Client: I want to understand the surface that this minibinder covers. The target is a CT398-like coiled coil hairpin domain-containing protein from Pseudoclavibacter, and the binder has 65 residues.
Target sequence: MRASPEIQRRLLDLAELDARRTRLQHRANTMPEQQQLKGMEQARVEHRAWVARATGALEDARAELKRVQDDTMLVEQRLERDRQRQSTSSSVKDVQGLESEIETLLRRRALLDDAQLEVMQRVEDAERELERATSAQAAVELDAEQLVTRRDAARAELQAEAKVIAGARKALLPGLPAELVELYERQRERYGVGAAELVGQVTTGSNVTLDAADVARILAASPDEVLLCPDSNAILVRTQRSASTAGARADDA
Starting binder: MSKKKIFKVLLEFFQEELAEVFQEYKINRLFFGDDDDDDDDEKNLKEKITEIIEDFFSLLKRYFK

Co-folded model of the target and the binder:
């Protein structure tokens, strides 16, 4: 395959854009803010569950308090009816029966009074527990909100850079022969790198030093000949830096 | 009663995690467009969804035995 040296050098621009895109995706997949949010997941779930349990306990205690209060009201209503009947009755036997029932109702009311105090303590304890759980959850969620804000800002920066890279890549491709782009993409997909520069004896991207015999063969080839790196199989592009004095041992081959 | 509230909390958290994974997938598609990485992106999405599901059932087992 043949292409002018200028066209071949444009592949290095394409390779740099693709390398930047790969680094950008790596940064997006390894964001410290997202890792920190994932590290908080257990604590966030635990605090939300704690608030739910405390809420349920308070509801249960309030429901029990209401049952005790309702029972107390029924006992008080019956006491009032029995006392009124007692005050209006002319039967000694009826008055004695009502007196016995009133004594039973008074004992039951005393038991309900004791139960109400016990349940009121449960309500107060549940209220305090809910307050503790809610305060603890709020602190954890505030920390998470700060991380979300930082992560979203960092993601927006990565997205903006990705759009710049995509635009530059789109602008570069129409100036390249289709066959050369197809080779570039095939080598990039298969071997990880589509094109690399020869700088002295070293290939860019992999930073591998090539054998002096290979470098000599590569430099001797026609400038229009498209070459593949013998090490990476990327398209190997010759530039002014290929004759660099850093490779001063090129006479060794 | 409290068991219903705990289940709702775990379900809401599970839904939040799923929404984040799908948002992350959409963002990755924006970075690469229509290239040959579609299968790798789908595999990564499936792995993350599987992990979230496993975590959800682990939490259910922890709170409900």
């Amino acid at each position: 395959m043949r292409a002018s040296p200028e066209i071949q050098r444009r592949l290095l621009d394409l390779a740099e854009l693709d390398a930047r895109r790969t680094r950008l995706q790596h940064r997006a997949n390894t964001m410290p803010e997202q890792q920190q949010l994932k590290g908080m997941e257990q604590a966030r779930v635990e605090h939300r569950a704690w608030v739910a349990r405390a809420t349920g306990a308070l509801e249960d205690a309030r429901a029990e308090l209401k049952r005790v209060q309702d029972d107390t009201m029924l006992v008080e209503q019956r006491l009032e009816r029995d006392r009124q009947r007692q005050s209006t009755s002319s039967s000694v036997k009826d008055v004695q029966g009502l007196e016995s029932e009133i004594e039973t109702l008074l004992r039951r009311r005393a038991l309900l009074d004791d139960a109400q105090l016990e349940v009121m303590q449960r309500v107060e304890d549940a209220e305090r527990e809910l307050e503790r759980a809610t305060s603890a959850q709020a602190a954890v969620e505030l920390d998470a909100e700060q991380l979300v804000t930082r992560r979203d800002a960092a993601r927006a920066e990565l997205q903006a850079e990705a759009k710049v890279i995509a635009g530059a890549r789109k602008a570069l491709l129409p100036g390249l022969p289709a066959e050369l782009v197809e080779l570039y993409e095939r080598q990039r997909e298969r071997y990880g790198v589509g094109a690399a520069e020869l700088v002295g004896q070293v290939t860019t991207g992999s930073n591998v030093t090539l054998d002096a015999a290979d470098v000599a063969r590569i430099l001797a080839a026609s400038p229009d000949e498209v070459l593949l790196c013998p090490d990476s199989n990327a398209i190997l592009v010759r530039t002014q830096r290929s004759a660099s004095t850093a490779g001063a041992r090129a006479d060794d081959a | 009663m409290s068991k219903k509230k705990i289940f709702k909390v775990l379900l809401e958290f599970f839904q939040e995690e799923l929404a984040e994974v799908f948002q992350e997938y959409k963002i990755n598609r924006l970075f690469f467009g229509d290239d040959d990485d579609d299968d790798d992106d789908e595999k990564n999405l499936k792995e993350k969804i599987t992990e979230i599901i496993e975590d959800f059932f682990s939490l259910l087992k922890r709170y409900f035995k």
What does the binder sit on?

Consultant: It covers a helical surface crowded with charge. Target arginines such as Arg48, Arg53, Arg151, Arg155 and Arg188 lie among the acidic residues Glu41, Glu46, Glu59 and Glu189, with small residues such as Ala49, Ala52 and Gly56 between them. The binder's helix 1 makes most of the contacts. Helix 2 adds a few, and the loop between them comes close to Glu189. Everything said here about structure or binding comes out of a model; none of it has been measured at the bench, so whether any of these designs binds is unknown.

Client: Start with Leu10Phe + Glu16Lys, both on helix 1. Gain, loss or neutral?

Consultant: Loss, by prediction, and a large one, so the incumbent stays. In the incumbent, the binder's Leu10 only grazes target Val45, while Glu16 forms a salt bridge with target Arg48. The mutant has no reliable predicted position, so its new contacts can't be read. Lys16 would bring positive charge towards an arginine, which may explain part of the loss, but Phe10 changes at the same time and could share the blame.

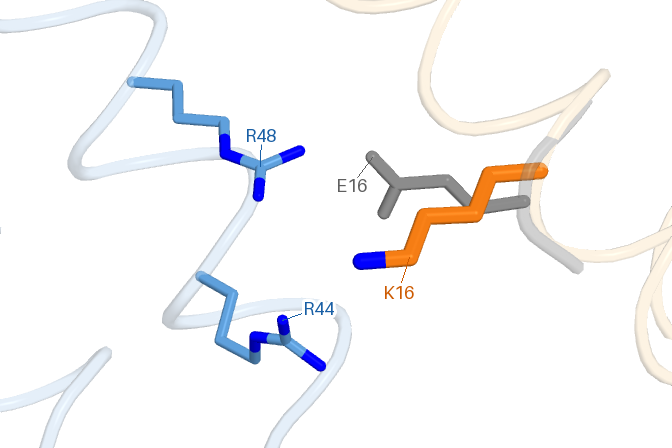
Close-up of Glu16Lys near target Arg44 and Arg48, with the old side chain in gray, the new one in orange and the target's residues in blue. In every panel, a dashed line is a polar contact in that particular model; some don't hold up in repeat predictions, and the text doesn't count them.

Client: Next, Ser2Pro + Glu20Leu. Is that mutant a weaker or stronger partner?

Consultant: Much weaker, it appears from the prediction, and the incumbent is kept. Ser2, at the start of helix 1, has only a marginal contact with target Arg53. Glu20, further along the helix, forms salt bridges with target Arg151 and Arg155. Leucine has no charge to offer those arginines, which probably hurts. The mutant's pose is too uncertain to show what replaces the old contacts, or to separate the two changes.

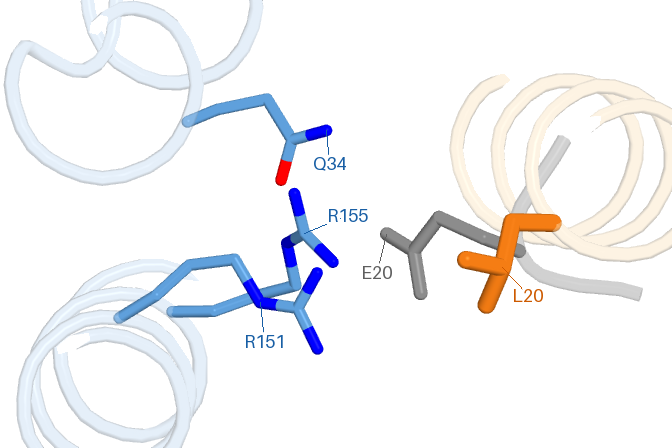
Close-up of Glu20Leu beside target Gln34, Arg151 and Arg155.

Client: And Glu20Leu again, this time as Glu20Leu + Asn28His? Which way does binding move?

Consultant: Sharply downward in the prediction; the incumbent is unchanged. Asn28, on helix 1, makes only slight contact with target Asn29, so the larger known contact at stake is again Glu20 with Arg151 and Arg155. Losing that negative charge is a plausible reason, since Glu20Leu now appears in two poor mutants with different companions. Even so, neither mutant tests it alone, and this one also lacks a dependable pose.

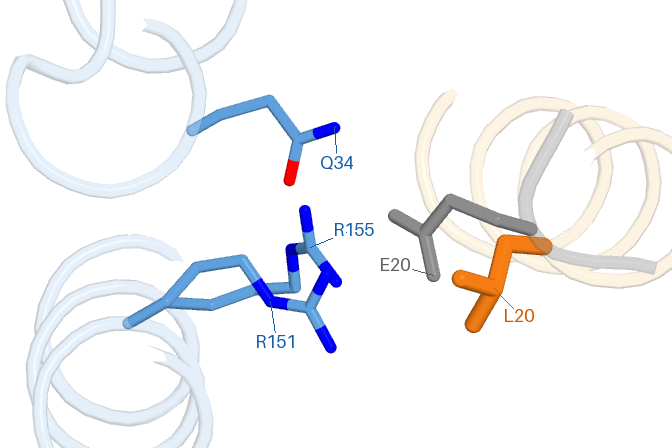
Close-up of Glu20Leu, here made together with Asn28His, with target Gln34, Arg151 and Arg155 drawn.

Client: Now the far end of helix 1 and the loop: Phe31Tyr + Asp36Glu. Gain, loss or neutral?

Consultant: Neutral, by prediction, so the incumbent stays. Phe31 rests against target Leu158, Gln159 and Ala162; Tyr31 keeps Gln159 and picks up Lys163. In the loop, Asp36 lies against target Glu189, an unfavorable pairing of like charges. Glu36 remains against Glu189 but also forms a salt bridge with target Arg188. Binder Asp34 gains salt bridges with target Arg21 and Arg188. The contacts don't explain why these additions bring no predicted benefit.

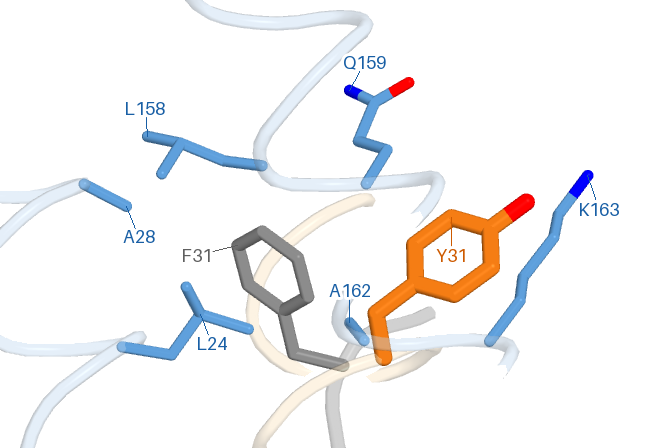
Close-up of Phe31Tyr among target Leu24, Ala28, Leu158, Gln159, Ala162 and Lys163.

Client: Back to the middle of helix 1, with Phe13Leu + Glu17Lys. Weaker or stronger?

Consultant: Weaker, the model suggests, and the incumbent holds. Phe13 lies against target Glu41 and Val45. Glu17 also touches Glu41, despite the matching negative charges. On charge alone, Lys17 looks like a sensible partner for Glu41, yet the pair is predicted to lose. No trustworthy pose shows where either new side chain goes, so the reason stays open.

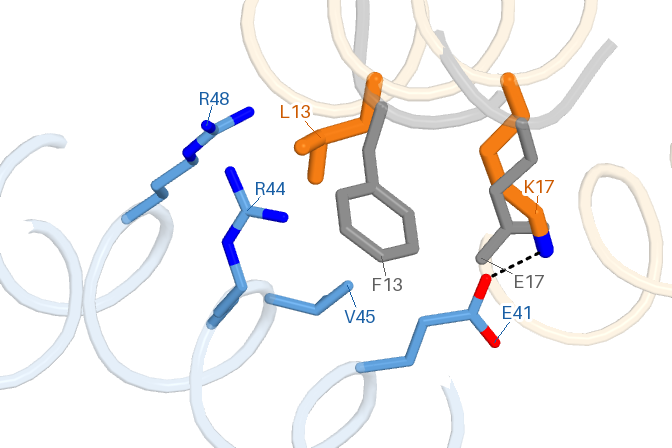
Close-up of Phe13Leu and Glu17Lys facing target Glu41, Arg44, Val45 and Arg48.

Client: What about the two glutamates together, Glu16Phe + Glu20Asp? Any change in direction?

Consultant: Downward: predicted binding deteriorates, and the incumbent stays. The change at 16 removes the charge that pairs with target Arg48. The change at 20 keeps a negative charge for Arg151 and Arg155, but on a shorter side chain. Lost charge at 16 and shorter reach at 20 are both possible reasons. The mutant's uncertain pose can't divide the loss between them.

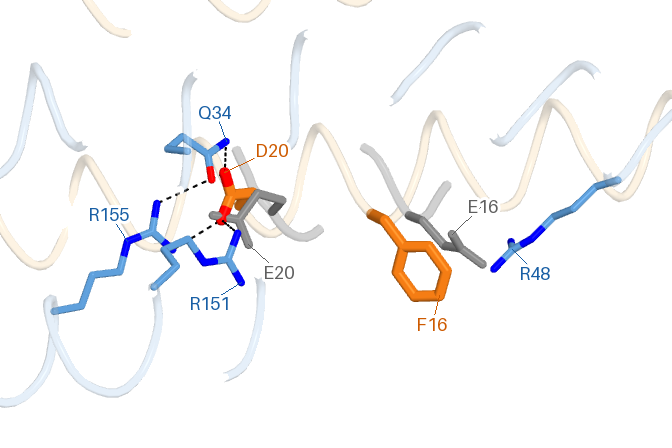
Close-up of Glu16Phe and Glu20Asp with target Gln34, Arg48, Arg151 and Arg155.

Client: Then Met1Ser + Phe13Ser. Gain, loss or neutral?

Consultant: Gain, by prediction, so both changes are carried forward into a new incumbent. Met1, in the flexible start of the chain, had only slight contact with target Glu59 and Asp60, and Ser1 has no lasting contact. Ser13 gives up Phe13's packing against Glu41 and Val45 but hydrogen-bonds to Glu41. Elsewhere, binder Ser2 now hydrogen-bonds to the backbone of target Arg53, and binder Glu24 to target Gln34. A small polar residue probably suits the space beside Glu41 better than a large aromatic one, although the two changes weren't separated.

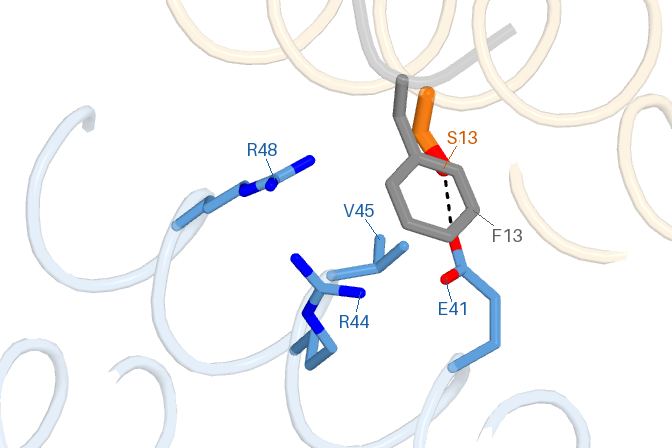
Close-up of Phe13Ser with target Glu41, Arg44, Val45 and Arg48.

Client: On that new incumbent, try Glu16Ile + Glu20Gln. Weaker or stronger?

Consultant: Far weaker, according to the prediction; the incumbent remains. The salt bridges from Glu16 to Arg48 and from Glu20 to Arg151 and Arg155 disappear, and neither replacement holds a steady contact. Ser2 also loses its hydrogen bond to the Arg53 backbone. The likely reason is that both new side chains are uncharged, leaving the target's arginines without their acidic partners.

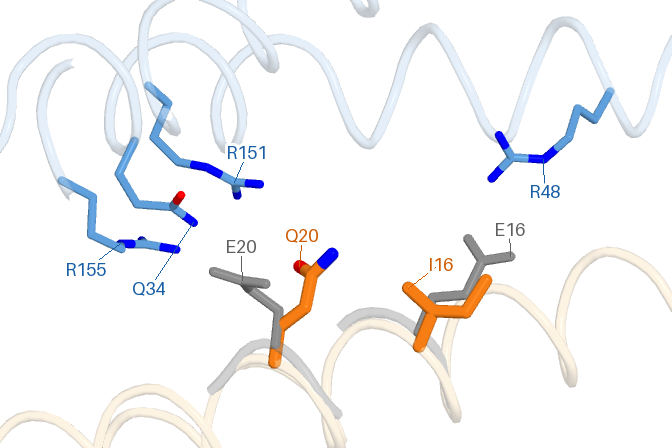
Close-up of Glu16Ile and Glu20Gln with target Gln34, Arg48, Arg151 and Arg155.

Client: Leu10Tyr + Asp36Tyr puts an aromatic residue at each site. Which direction?

Consultant: Downward, in the prediction, and the incumbent stays. Tyr10 gains ground locally, packing against target Val45 and Ala49 where Leu10 only grazed Val45. At 36, the incumbent's Asp forms a salt bridge with Arg188 while still crowding Glu189; Tyr36 manages only a slight touch on target Gln25. Binder Ile27 loses its packing on Gln159, and Tyr63 its packing on Ala49. Removing the negative charge near Arg188 may contribute, but the pair doesn't isolate it.

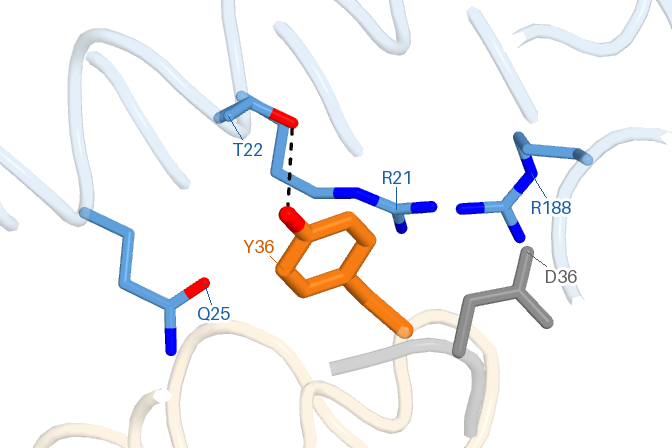
Close-up of Asp36Tyr near target Arg21, Thr22, Gln25 and Arg188, with the old binder laid onto the new pose.

Client: Ile6Met + Asp36Pro: gain, loss or neutral?

Consultant: Loss, as predicted by the model, so nothing is carried forward. On helix 1, Ile6 lightly touches target Ala49, Ala52 and Arg53; Met6 packs more firmly on Ala49 and Arg53. Pro36, by contrast, has no steady contact in place of Asp36's salt bridge with Arg188. Ser2's hydrogen bond to the Arg53 backbone goes too, as does Lys5's packing on Ala52 and Gly56. Proline can't carry the charge that Asp36 offers, a likely but unisolated part of the loss.

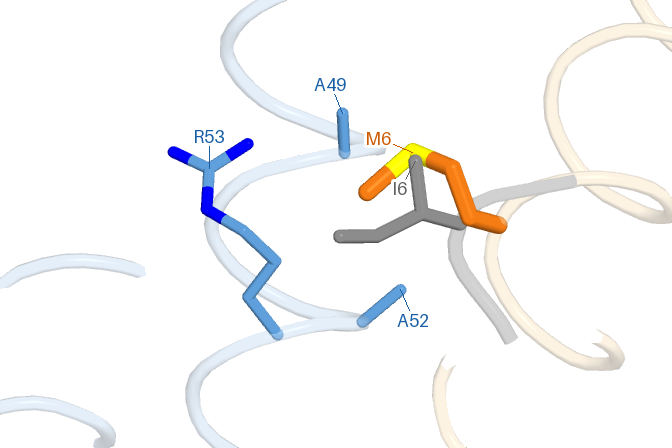
Close-up of Ile6Met against target Ala49, Ala52 and Arg53.

Client: Now Leu10Phe + Glu17Pro. Is this one a stronger partner?

Consultant: No, it appears much weaker in the prediction, and the incumbent stands. Phe10 packs on Val45 and Ala49, and Pro17 still lies against Glu41. Ser13 gains a hydrogen bond to target Arg48, and Tyr63 packs on Arg53. Against that, Ser2 loses its bond to the Arg53 backbone, and Lys5 its packing on Ala52 and Thr55. Proline tends to disrupt a helix, so placing one in helix 1 may well outweigh the local gains.

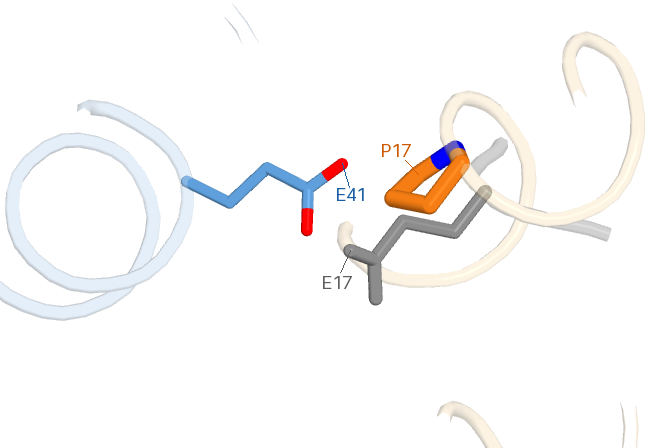
Close-up of Glu17Pro beside target Glu41.

Client: Helix 2 hasn't come up yet. Does Glu51Asp + Arg62Tyr move binding either way?

Consultant: No directional change is predicted, so the incumbent stays. Glu51 forms a salt bridge with target Lys38, and Arg62 forms one with target Glu46. Neither Asp51 nor Tyr62 keeps a steady contact. The computed strength hardly shifts even so, which suggests that these two salt bridges matter less than their chemistry would imply.

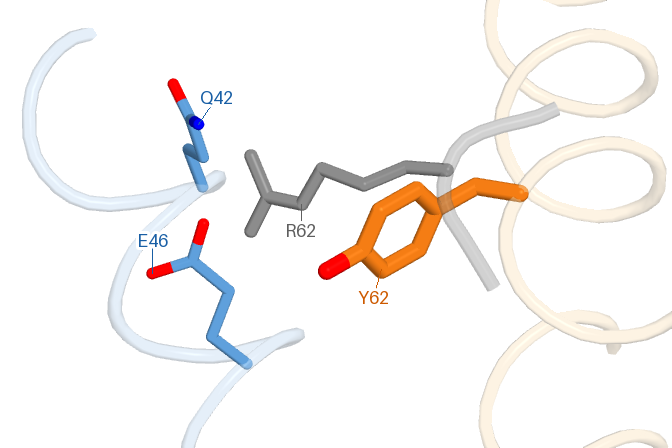
Close-up of Arg62Tyr near target Gln42 and Glu46.

Client: Lys5Met + Asp36Tyr: gain, loss or neutral?

Consultant: Loss, by prediction; the incumbent is retained. Lys5, near the start of helix 1, packs on Ala52, Thr55 and Gly56 and forms a salt bridge with target Glu59. Met5 keeps the packing on Ala52 and Thr55 but can't pair with Glu59. Tyr36 does better than before, packing on and hydrogen-bonding to Gln25, but Asp36's salt bridge with Arg188 is gone. Losing charge at both positions is a reasonable explanation, with the shares unknown.

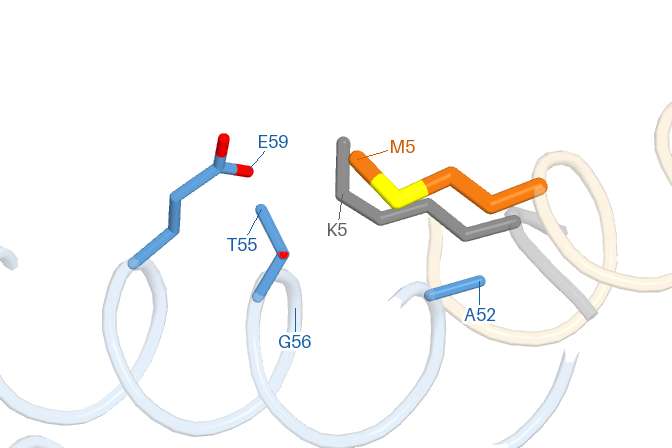
Close-up of Lys5Met with target Ala52, Thr55, Gly56 and Glu59.

Client: Two loop changes next, Asp34His + Asp37Ile. Weaker or stronger?

Consultant: Apparently neither, in the model's estimate, and the incumbent stays. Asp34 forms salt bridges with target Arg21 and Arg188; His34 has no steady contact. Position 37 has none before or after. Binder Ile27 trades packing on Gln159 for packing on Arg155. This part of the loop seems tolerant, as though Asp34's salt bridges add little to predicted binding.

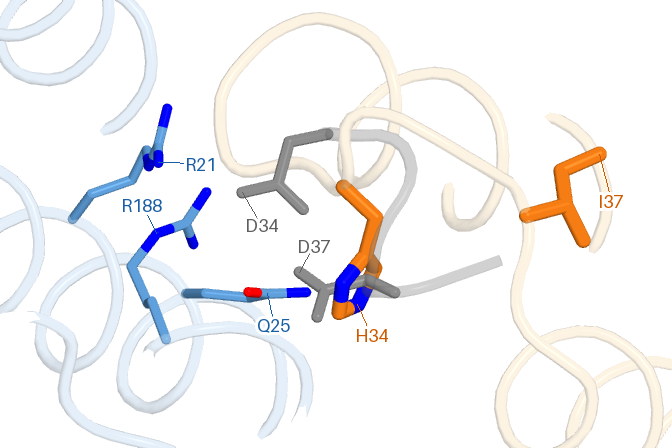
Close-up of Asp34His and Asp37Ile near target Arg21, Gln25 and Arg188.

Client: Glu24Asn + Leu59Asn puts an asparagine on each helix. Which way does binding go?

Consultant: Upward: binding is predicted to improve, and both changes join the incumbent. Glu24 packs on and hydrogen-bonds to Gln34 and forms a salt bridge with Arg155; Asn24 has a hydrogen bond to Arg155 instead. On helix 2, Leu59 barely reaches Val45, whereas Asn59 hydrogen-bonds to target Gln42. Ser13 gains a hydrogen bond to Arg48. The polar match at 59 is a likely help, but the two changes share the credit.

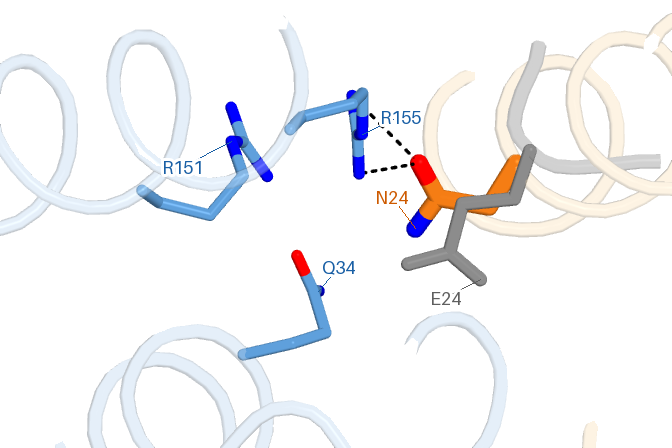
Close-up of Glu24Asn with target Gln34, Arg151 and Arg155.

Client: On that incumbent, Val9Arg + Glu17Lys adds positive charge to helix 1. Gain, loss or neutral?

Consultant: Loss, and a large one in the prediction, so the incumbent stays. Val9 packs on target Arg48, and Arg9 would set like charge against it, a probable cause of trouble. Lys17 replaces a glutamate that crowds Glu41, and again the expected charge benefit doesn't show in the outcome. With no dependable pose, the two effects can't be separated.

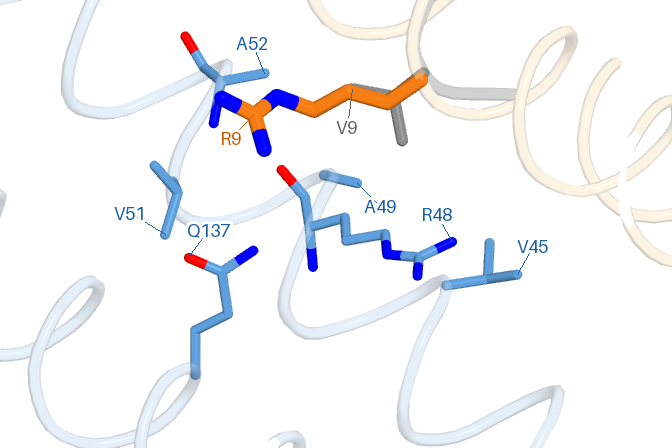
Close-up of Val9Arg, laid onto the earlier design's pose, with target Val45, Arg48, Ala49, Val51, Ala52 and Gln137.

Client: And Leu10Trp + Arg62Glu? Weaker or stronger?

Consultant: Far weaker, the prediction says; the incumbent is unchanged. Leu10 touches Val45 only lightly, and Arg62 on helix 2 pairs with target Glu46. Glu62 would face that residue with the same charge, which may explain part of the loss. Trp10 is a much bulkier side chain and may contribute, and the mutant's position is too uncertain to tell.

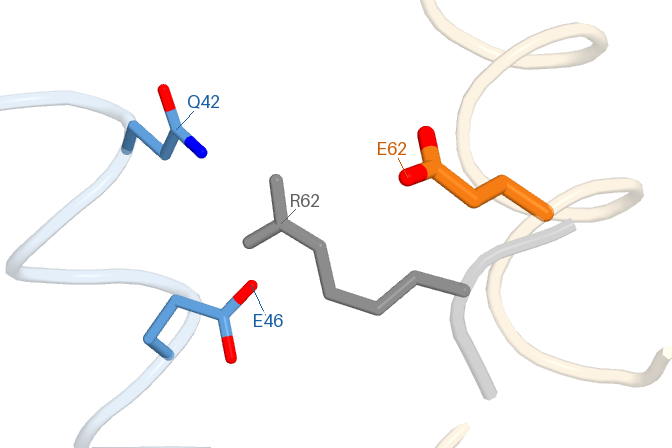
Close-up of Arg62Glu near target Gln42 and Glu46.

Client: Glu17Gln + Phe31Thr, then. Does binding move?

Consultant: Upward, by prediction, and both changes are carried forward. Gln17 still packs on Glu41 but now hydrogen-bonds to it, without the clash of like charges. Thr31 keeps Phe31's packing on Gln159 with a smaller side chain. Ser13's hydrogen bond shifts from Arg48 to Glu41. Relief of the repulsion at 17 is a plausible reason, though Thr31 arrives with it and may deserve some credit.

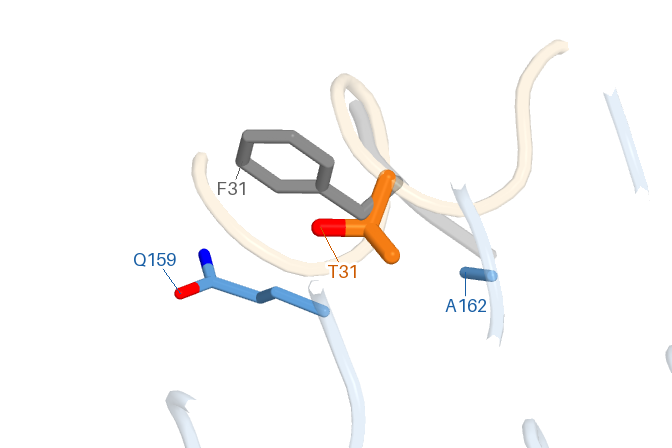
Close-up of Phe31Thr with target Gln159 and Ala162.

Client: Where does that leave the design?

Consultant: That mutant is the overall best, predicted to be far better than the starting binder. It carries Met1Ser, Phe13Ser, Glu17Gln, Glu24Asn, Phe31Thr and Leu59Asn.
Final binder: SSKKKIFKVLLESFQEQLAEVFQNYKINRLTFGDDDDDDDDEKNLKEKITEIIEDFFSNLKRYFK

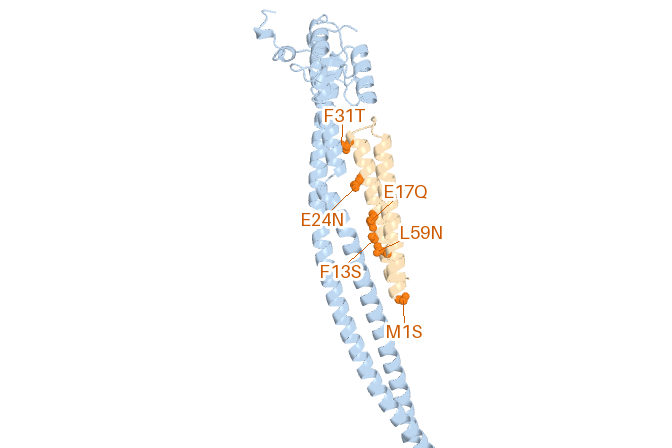
The whole final complex, with the target in pale blue, the binder in pale orange and the side chains that differ from the start shown as orange spheres.

Client: So what does this target want from a binder?

Consultant: The predictions favor a helix 1 whose charges answer the target's. Keep glutamate at 16 for Arg48 and at 20 for Arg151 and Arg155. Every replacement tried at either position loses, even aspartate at 20, although each came with another change. Lys5 is worth keeping for Glu59, on similar but thinner evidence.

Beside Glu41, the predictions favor small or neutral polar side chains: serine at 13 and glutamine at 17. Lysine at 17 fails twice and proline once, always in company. Asparagine at 24 and 59 suits Arg155 and Gln42, and threonine at 31 is enough to cover Gln159, where tyrosine brings no gain over phenylalanine.

Leave Val9 uncharged against Arg48. Avoid aromatics at 10: phenylalanine, tyrosine and tryptophan all appear in losing mutants, even where they gain packing. At 36, keep an acid near Arg188; tyrosine and proline accompany losses, while glutamate is neutral.

Other sites look more forgiving. Asp34 and Glu51 can lose their salt bridges without a predicted penalty, at least in the pairs tried. Arg62 tolerates tyrosine in the same way, but glutamate facing Glu46 is best avoided. The broad lesson is to match charge and polarity along helix 1 first, and not to assume that more packing or one more salt bridge means stronger predicted binding.